# Fitting a minibinder to the helical face of a cAMP phosphodiesterase

The binder covers a mostly helical surface on a cAMP phosphodiesterase from Synechococcales. One target helix runs through the site, displaying leucine, methionine and valine among asparagines and glutamines, and neighboring helices supply the edges.

Target sequence, possibly a single domain: MRWFGWVVAAPMALGLSSAVQAQQAQKEPATDQQLFLYQGMGANVTCNLVLQGVPFTKAFPAAVNMVSGAIAFGHDSTIIQSGKPVKLDPQQLQNGAAIGIAGSVSNSCGKEFKGADKTEIDKLTAQIKQSIQAAPKP

Starting minibinder, 82 residues: SSVAEDHRAVNRAFKQIYAFHDKVGDPEATRAFIEEKLKEYPDSPLAQRFLKLLLENPDLVRSYALKAYIDAIRSVLGDDAQ

Here is the predicted structure of the unmutated complex.
């Protein structure tokens, strides 16, 4: 699963004319490489905690908050999407982080999960797949 | 190495880099430290990938991301016995 799960379903009314000056003074939008790194860092948080016996339901939200926070504070909640900066609201940050981390976990340490942890990652993956199928197409 | 060992290597490397930079505070010294860590994990594909990404994005060492990583681990495990 790619970071295209950060695609905003609702259009944002960007204050582009007034935001240009603020964009220069604060932070740069997160690049795809940076988002991939953050997604991987979040997966590594999740994997290290769950493989130490922390329930996925406790570890995963901490990882989502970490990635969301990195984008919010490091990039003013702004990512590059289809070549353009897009500012995300808190729910969009949480959702995109969750999708990215879940994908990375499922392709790595998630294959070793058992019991309740396996049930939770499988359930989450199914919910993400269902949400993507229901989403408006580009 | 195993999937779990790869993730532990990355976790150890991130903790060491954060601690080094927090104490030393010199970006060039921190970069050299990351290059040294890269040589310490030749057989960990995840460590190789993440350490190279940190070298390609030098502002990330000084940014919120590495601190947020460490804080996320602490928030769940309570390693800081404060």
């Amino acid at each position: 699963m790619r970071w295209f799960g950060w695609v905003v379903a609702a259009p944002m009314a960007l204050g582009l004319s007034s935001a240009v000056q603020a964009q220069q003074a604060q932070k740069e939008p997160a690049t795809d490489q940076q988002l991939f790194l953050y997604q991987g860092m979040g997966a590594n948080v999740t994997c290290n905690l769950v493989l130490q016996g922390v329930p996925f339901t406790k570890a995963f939200p901490a990882a989502v908050n970490m990635v969301s926070g990195a984008i919010a504070f490091g990039h003013d909640s702004t990512i590059i999407q289809s070549g353009k900066p897009v500012k995300l609201d808190p729910q969009q940050l949480q959702n995109g982080a969750a999708i990215g981390i879940a994908g990375s976990v499922s392709n790595s340490c998630g294959k070793e999960f058992k019991g309740a942890d396996k049930t939770e990652i499988d359930k989450l993956t199914a919910q993400i797949k269902q949400s993507i199928q229901a989403a408006p197409k580009p | 190495s195993s999937v779990a060992e790869d993730h532990r290597a990355v976790n150890r490397a991130f903790k060491q880099i954060y601690a080094f930079h927090d104490k030393v505070g010199d970006p060039e010294a921190t970069r050299a430290f990351i290059e040294e860590k890269l040589k310490e994990y030749p057989d960990s594909p995840l460590a190789q990938r993440f350490l190279k990404l940190l070298l390609e994005n030098p502002d990330l060492v000084r940014s919120y991301a590495l601190k947020a990583y460490i804080d996320a681990i602490r928030s769940v495990l309570g390693d800081d016995a404060q």

Every structure here is predicted, and binding outcomes are inferred from those models, never measured. Each mutant is built on the template, meaning the best design so far, and compared with it. All changes are in the binder.

## Along the central target helix

The first mutant is L60V. Leu60, in binder helix 4, rests against target Leu37 and Tyr38. Predicted binding after L60V is better than that of the template, so the change is carried forward. Val60 keeps both partners, and binder Phe50 now reaches target Met41. The shorter side chain may let the surfaces settle closer together.

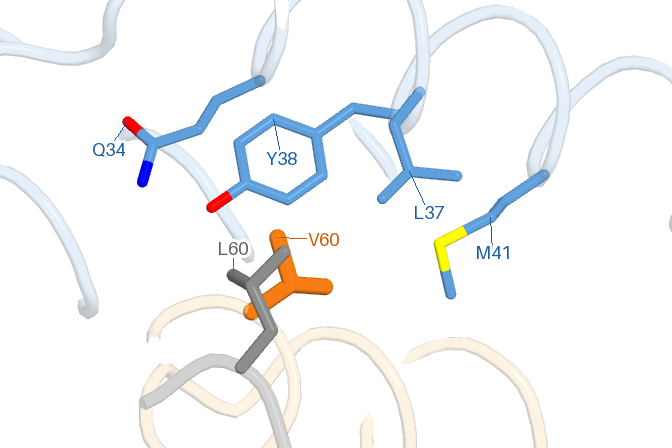
L60V, with the old side chain in gray, the new one in orange, and target Gln34, Leu37, Tyr38 and Met41 in blue. These views use one predicted model apiece and draw its polar contacts as dashes; the text follows the consensus of the predictions, so the two can differ.

F50R replaces a helix 3 ring that covers target Leu37, Gly40 and Met41. My read of the prediction is probably no real difference in affinity, and Phe50 stays. Arg50 lies against Gly40 and hydrogen bonds to its backbone, which may offset the lost hydrophobic contacts.

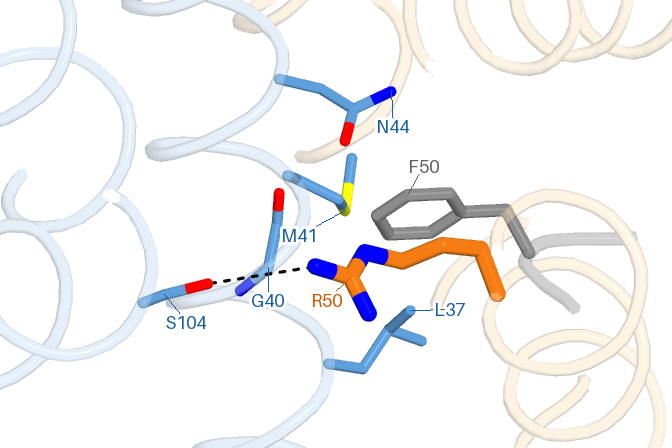
F50R beside target Leu37, Gly40 and Met41.

Y69V+I73W alters helix 5, where Tyr69 touches target Met41 and Val45 and hydrogen bonds to Asn44, while Ile73 meets target Val45 and Leu49. The computed result is far weaker binding, and both changes are dropped. Val69 touches target Met41 and Met66 but has no hydroxyl for Asn44, and Trp73 lies against Asn48 and Leu49. Either the missing tyrosine or the added bulk could be responsible.

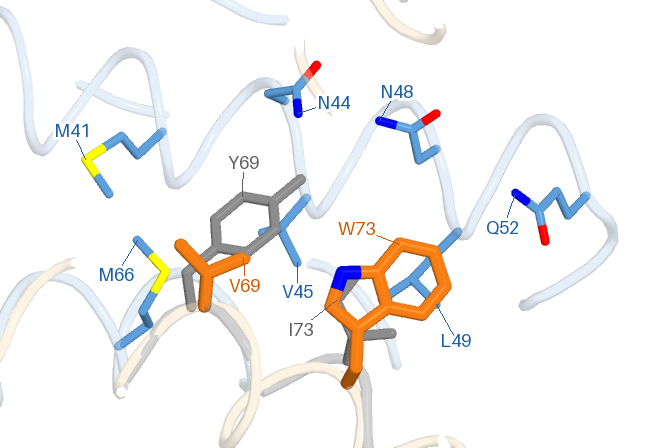
Y69V+I73W with target Met41, Asn44, Val45, Asn48, Leu49 and Met66.

In A4E+N57H, the outgoing residues are Ala4, next to target Leu51, and the loop residue Asn57, next to target Gln33. With these changes the binder is expected to bind equally well, so the template stands. Glu4 keeps Leu51, His57 adds target Leu37, and binder Asp59 gains a hydrogen bond to target Gln34. These peripheral contacts seem to add little.

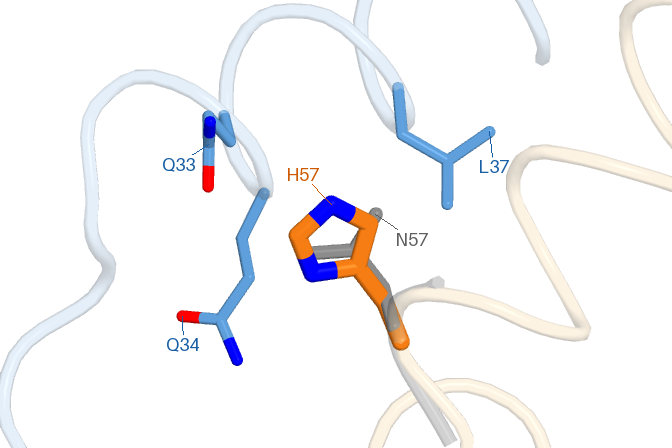
N57H near target Gln33, Gln34 and Leu37.

## The target's asparagines and the neighboring helix

N11F+Y64P changes Asn11, which touches target Asn48, and Tyr64, which leans on target Phe73. Modelled binding is better than the template's, and both changes join Val60 in the new template. Phe11 only grazes target Asn44 and Asn48, whereas Pro64 fits against Phe73 and Gly74. Binder Arg8 gains a backbone hydrogen bond with Asn48, although binder His7 loses a bond to Asn44. Proline may suit this early position in helix 5, but the pair alone cannot assign credit.

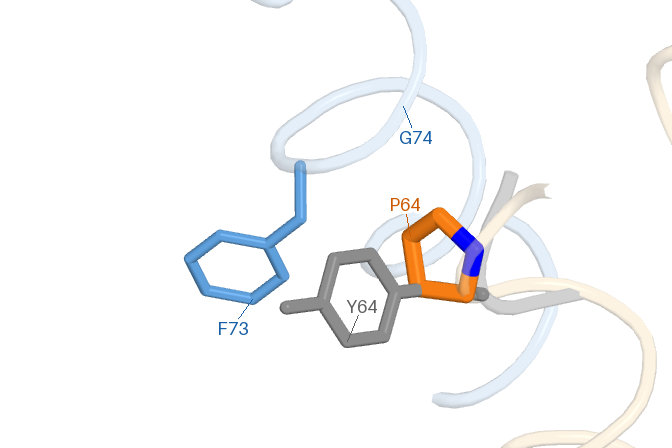
Y64P against target Phe73 and Gly74.

Y69W+V76M returns to Tyr69, now touching target Met41, Val45 and Met66 and bonded to Asn44, and also changes Val76, which meets target Leu49 and Val54. I read the models as showing a probable large loss in affinity, and neither change is kept. Trp69 retains the tyrosine's partners, hydrogen bond included, and Met76 adds target Lys58. Elsewhere, binder Arg8, Phe14 and Phe50 lose contacts, suggesting that the larger side chains disturb the overall seating.

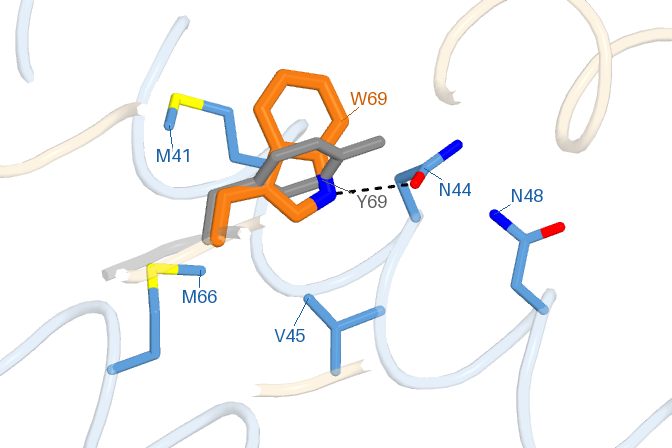
Y69W among target Met41, Asn44, Val45 and Met66.

F11E+E56D replaces two lightly engaged residues: Phe11 brushes target Asn44 and Asn48, and Glu56 brushes target Gln33. Binding is computed to be essentially unaltered, and the template is retained. Glu11 hydrogen bonds to Asn48, while Asp56 still hardly reaches Gln33. Since a ring and an acid serve about equally, position 11 appears permissive.

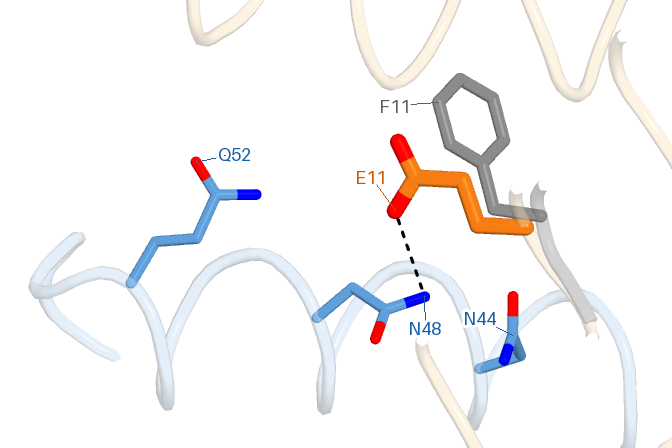
F11E facing target Asn44, Asn48 and Gln52.

Y69M changes only the tyrosine that sits among target Met41, Val45 and Met66 and bonds to Asn44. If this change is made, the binder is predicted to bind far worse, so Tyr69 stays. Met69 touches target Met41, Met66 and Val67 but leaves Asn44 and Val45, and binder Ala72 also loses Val45. Hydrophobicity alone seems insufficient where a flat ring with a polar tip can both pack and hydrogen bond.

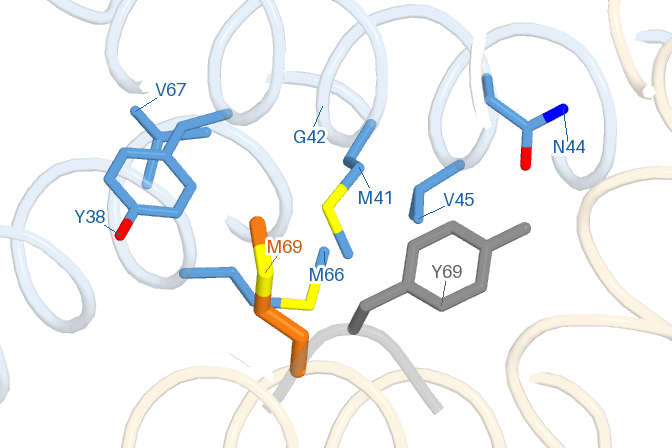
Y69M with target Met41, Asn44, Val45, Met66 and Val67.

In L46I+A72E, Leu46 starts out just skimming target Asn44, and Ala72 is tucked against target Val45 and Met66. Predicted binding is far worse than that of the template, and the mutant is set aside. Ile46 makes no lasting target contact, while Glu72 trades Val45 for target Ala62. A charge in a hydrophobic patch is the likely problem, though L46I may contribute, as nearby binder Phe50 loses target Leu37 and Met41.

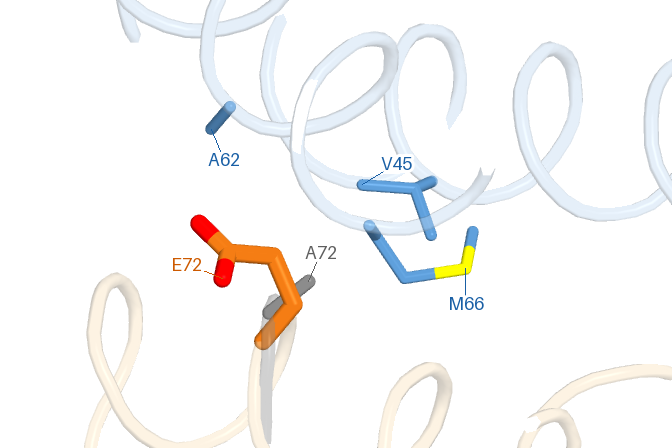
A72E beside target Val45, Ala62 and Met66.

D59E+A68E changes Asp59, which scarcely meets target Gln34, and Ala68, which scarcely meets target Met66. My read is that predicted affinity probably does not shift, and neither change is adopted. Glu59 hydrogen bonds to Gln34, and Glu68 stretches across target Met66, Gly69 and Phe73. The new contacts may only repay the cost of taking flexible, charged side chains partly out of water.

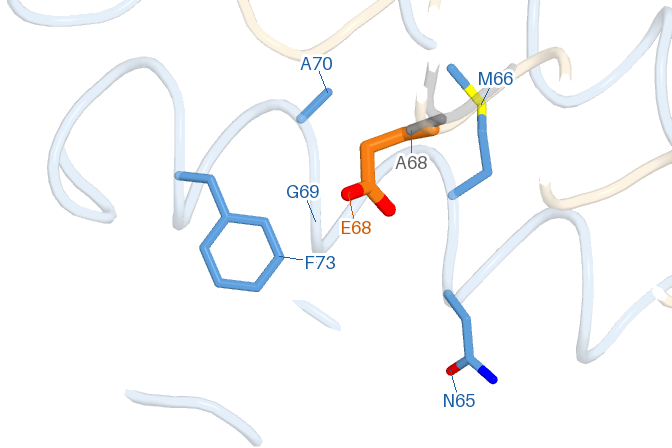
A68E alongside target Met66, Gly69 and Phe73.

## Around target Leu37 and the ends of binder helix 5

F50R+P64Y replaces Phe50, over target Leu37, Gly40 and Met41, and Pro64, against target Phe73 and Gly74. The computation gives weaker binding, so the template holds. Arg50 touches only Gly40, this time without a hydrogen bond, and Tyr64 meets target Gly69, Ala70 and Phe73. Because F50R was neutral on an earlier template, losing the proline is the likelier cause.

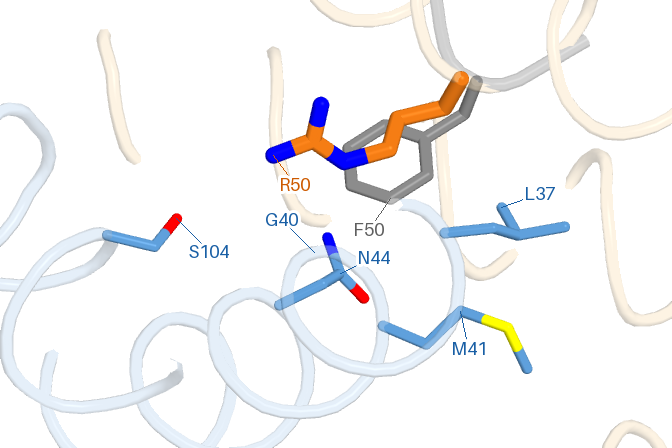
F50R shown with target Leu37, Gly40, Met41 and Asn44.

V60L+L77T changes Val60, on target Leu37 and Tyr38, and Leu77, on target Leu49. With both made, the binder is expected to bind far worse, and they are discarded. The new residues keep the same partners, but binder Phe50 loses target Met41, the contact that arrived with Val60. Reversing L60V plausibly explains part of the loss, and the smaller, more polar Thr77 may cover Leu49 less well.

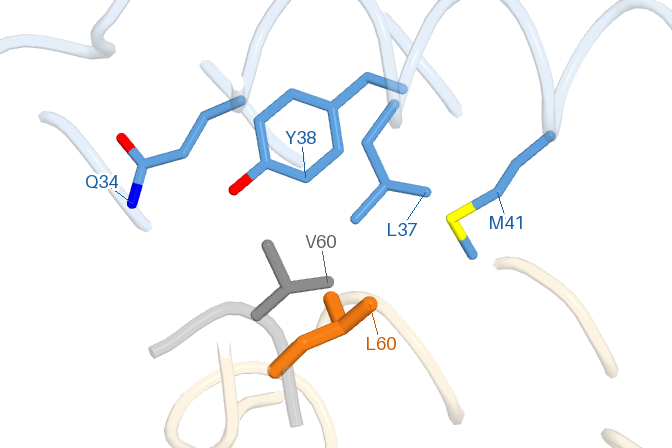
V60L next to target Leu37, Tyr38 and Met41.

## Binder helix 1 and the target's Phe73 edge

H7R+F50S involves His7, which lies against target Asn44 and Cys47 and makes backbone hydrogen bonds with Asn44 and Asn48, and Phe50, which covers target Leu37, Gly40 and Met41. Modelled binding is far worse than the template's, and neither change is taken up. Arg7 reaches target Cys109 but loses the Asn48 bond, Ser50 hardly touches Leu37, and binder Val3 and Ala4 lose their contacts. A displaced helix 1 and an uncovered hydrophobic patch could both contribute.

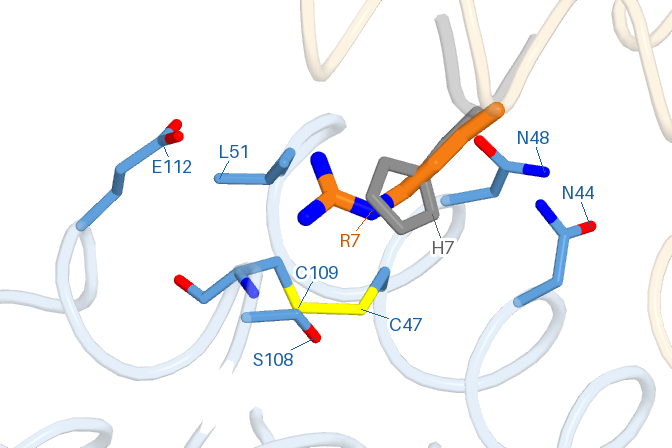
H7R among target Asn44, Cys47, Asn48 and Cys109.

H7Y+I73Y replaces the same histidine, by target Asn44, Cys47 and Asn48, along with Ile73, now on target Val45 and Asn48. I read this prediction as a probable loss in affinity, so the template remains. Tyr7 loses the backbone bond with Asn48 but bonds to target Ser108, and Tyr73 bonds to both asparagines. The richer contacts do not explain the result, though two larger rings might crowd the target helix.

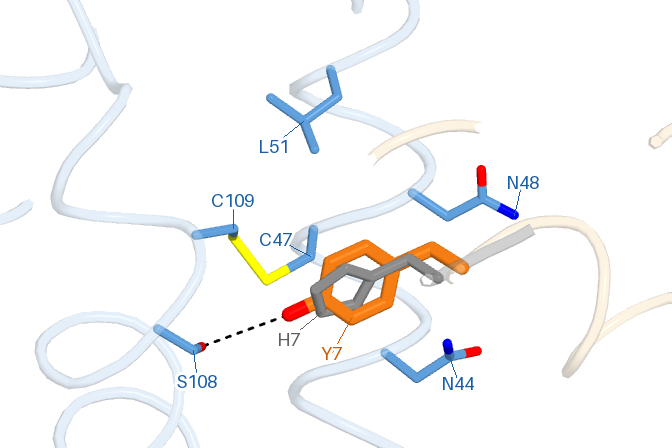
H7Y near target Asn44, Cys47, Asn48 and Ser108.

F14Y adds a hydroxyl to Phe14, which rests on target Met41. Computed binding is about the same, and Phe14 is kept. Tyr14 still meets Met41, while binder Phe50 exchanges target Leu37 for Asn44. The ring common to both residues probably does the work.

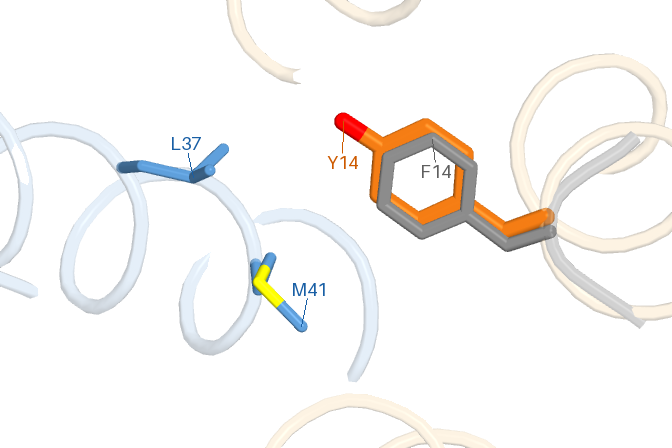
F14Y with target Leu37 and Met41.

P64W changes only the proline against target Phe73 and Gly74. If it is made, the binder is predicted to bind worse, so Pro64 stays. Like tyrosine, Trp64 spreads over target Gly69, Ala70 and Phe73 and misses Gly74. This suggests that proline's compact shape or rigid backbone matters more here than aromatic area.

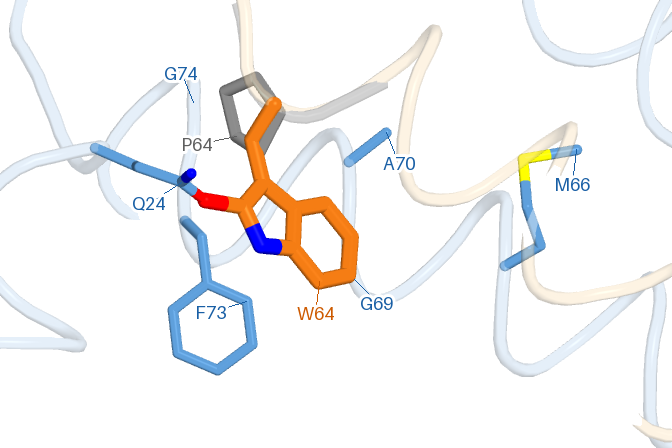
P64W beside target Gly69, Ala70, Phe73 and Gly74.

## The whole interface

The best design carries N11F+L60V+Y64P. It is predicted to bind far better than the starting design, and its interface is modelled with confidence.

Final sequence: SSVAEDHRAVFRAFKQIYAFHDKVGDPEATRAFIEEKLKEYPDSPLAQRFLKLLLENPDVVRSPALKAYIDAIRSVLGDDAQ

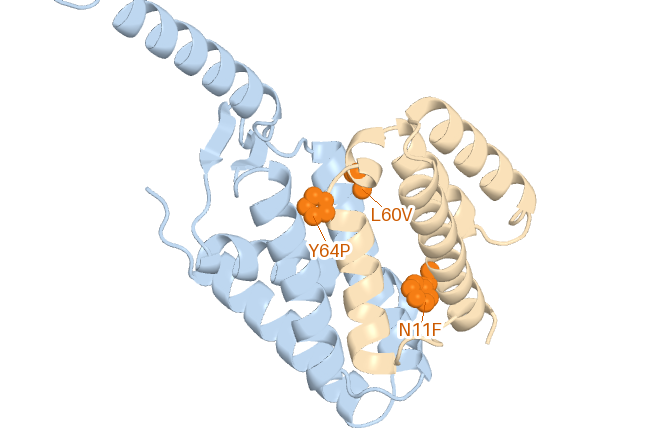
The final complex, with the target in pale blue, the binder in pale orange, and side chains that differ from the start as orange spheres.

The predictions favor a binder that covers the target's hydrophobic strip of Leu37, Met41, Val45 and Leu49 while hydrogen bonding to Asn44 and Asn48. Binder Tyr69 combines both roles, and every mutant replacing it fares far worse. Single changes also support compact residues at two binder positions: valine over leucine at 60, and proline over tryptophan at 64.

Less certainly, because the evidence comes from paired changes, the models favor keeping the binder's His7 by the asparagines, a small Ala72, and aliphatic Ile73, Val76 and Leu77. Binder position 14 accepts phenylalanine or tyrosine, position 50 accepts phenylalanine or, on one template, arginine, and positions 4, 11, 56, 57, 59 and 68 appear tolerant. The predictions argue against charge at 72, extra bulk at 73 or 76, and small polar residues at 50 or 77. On this surface, they reward a snug fit more consistently than added hydrogen bonds.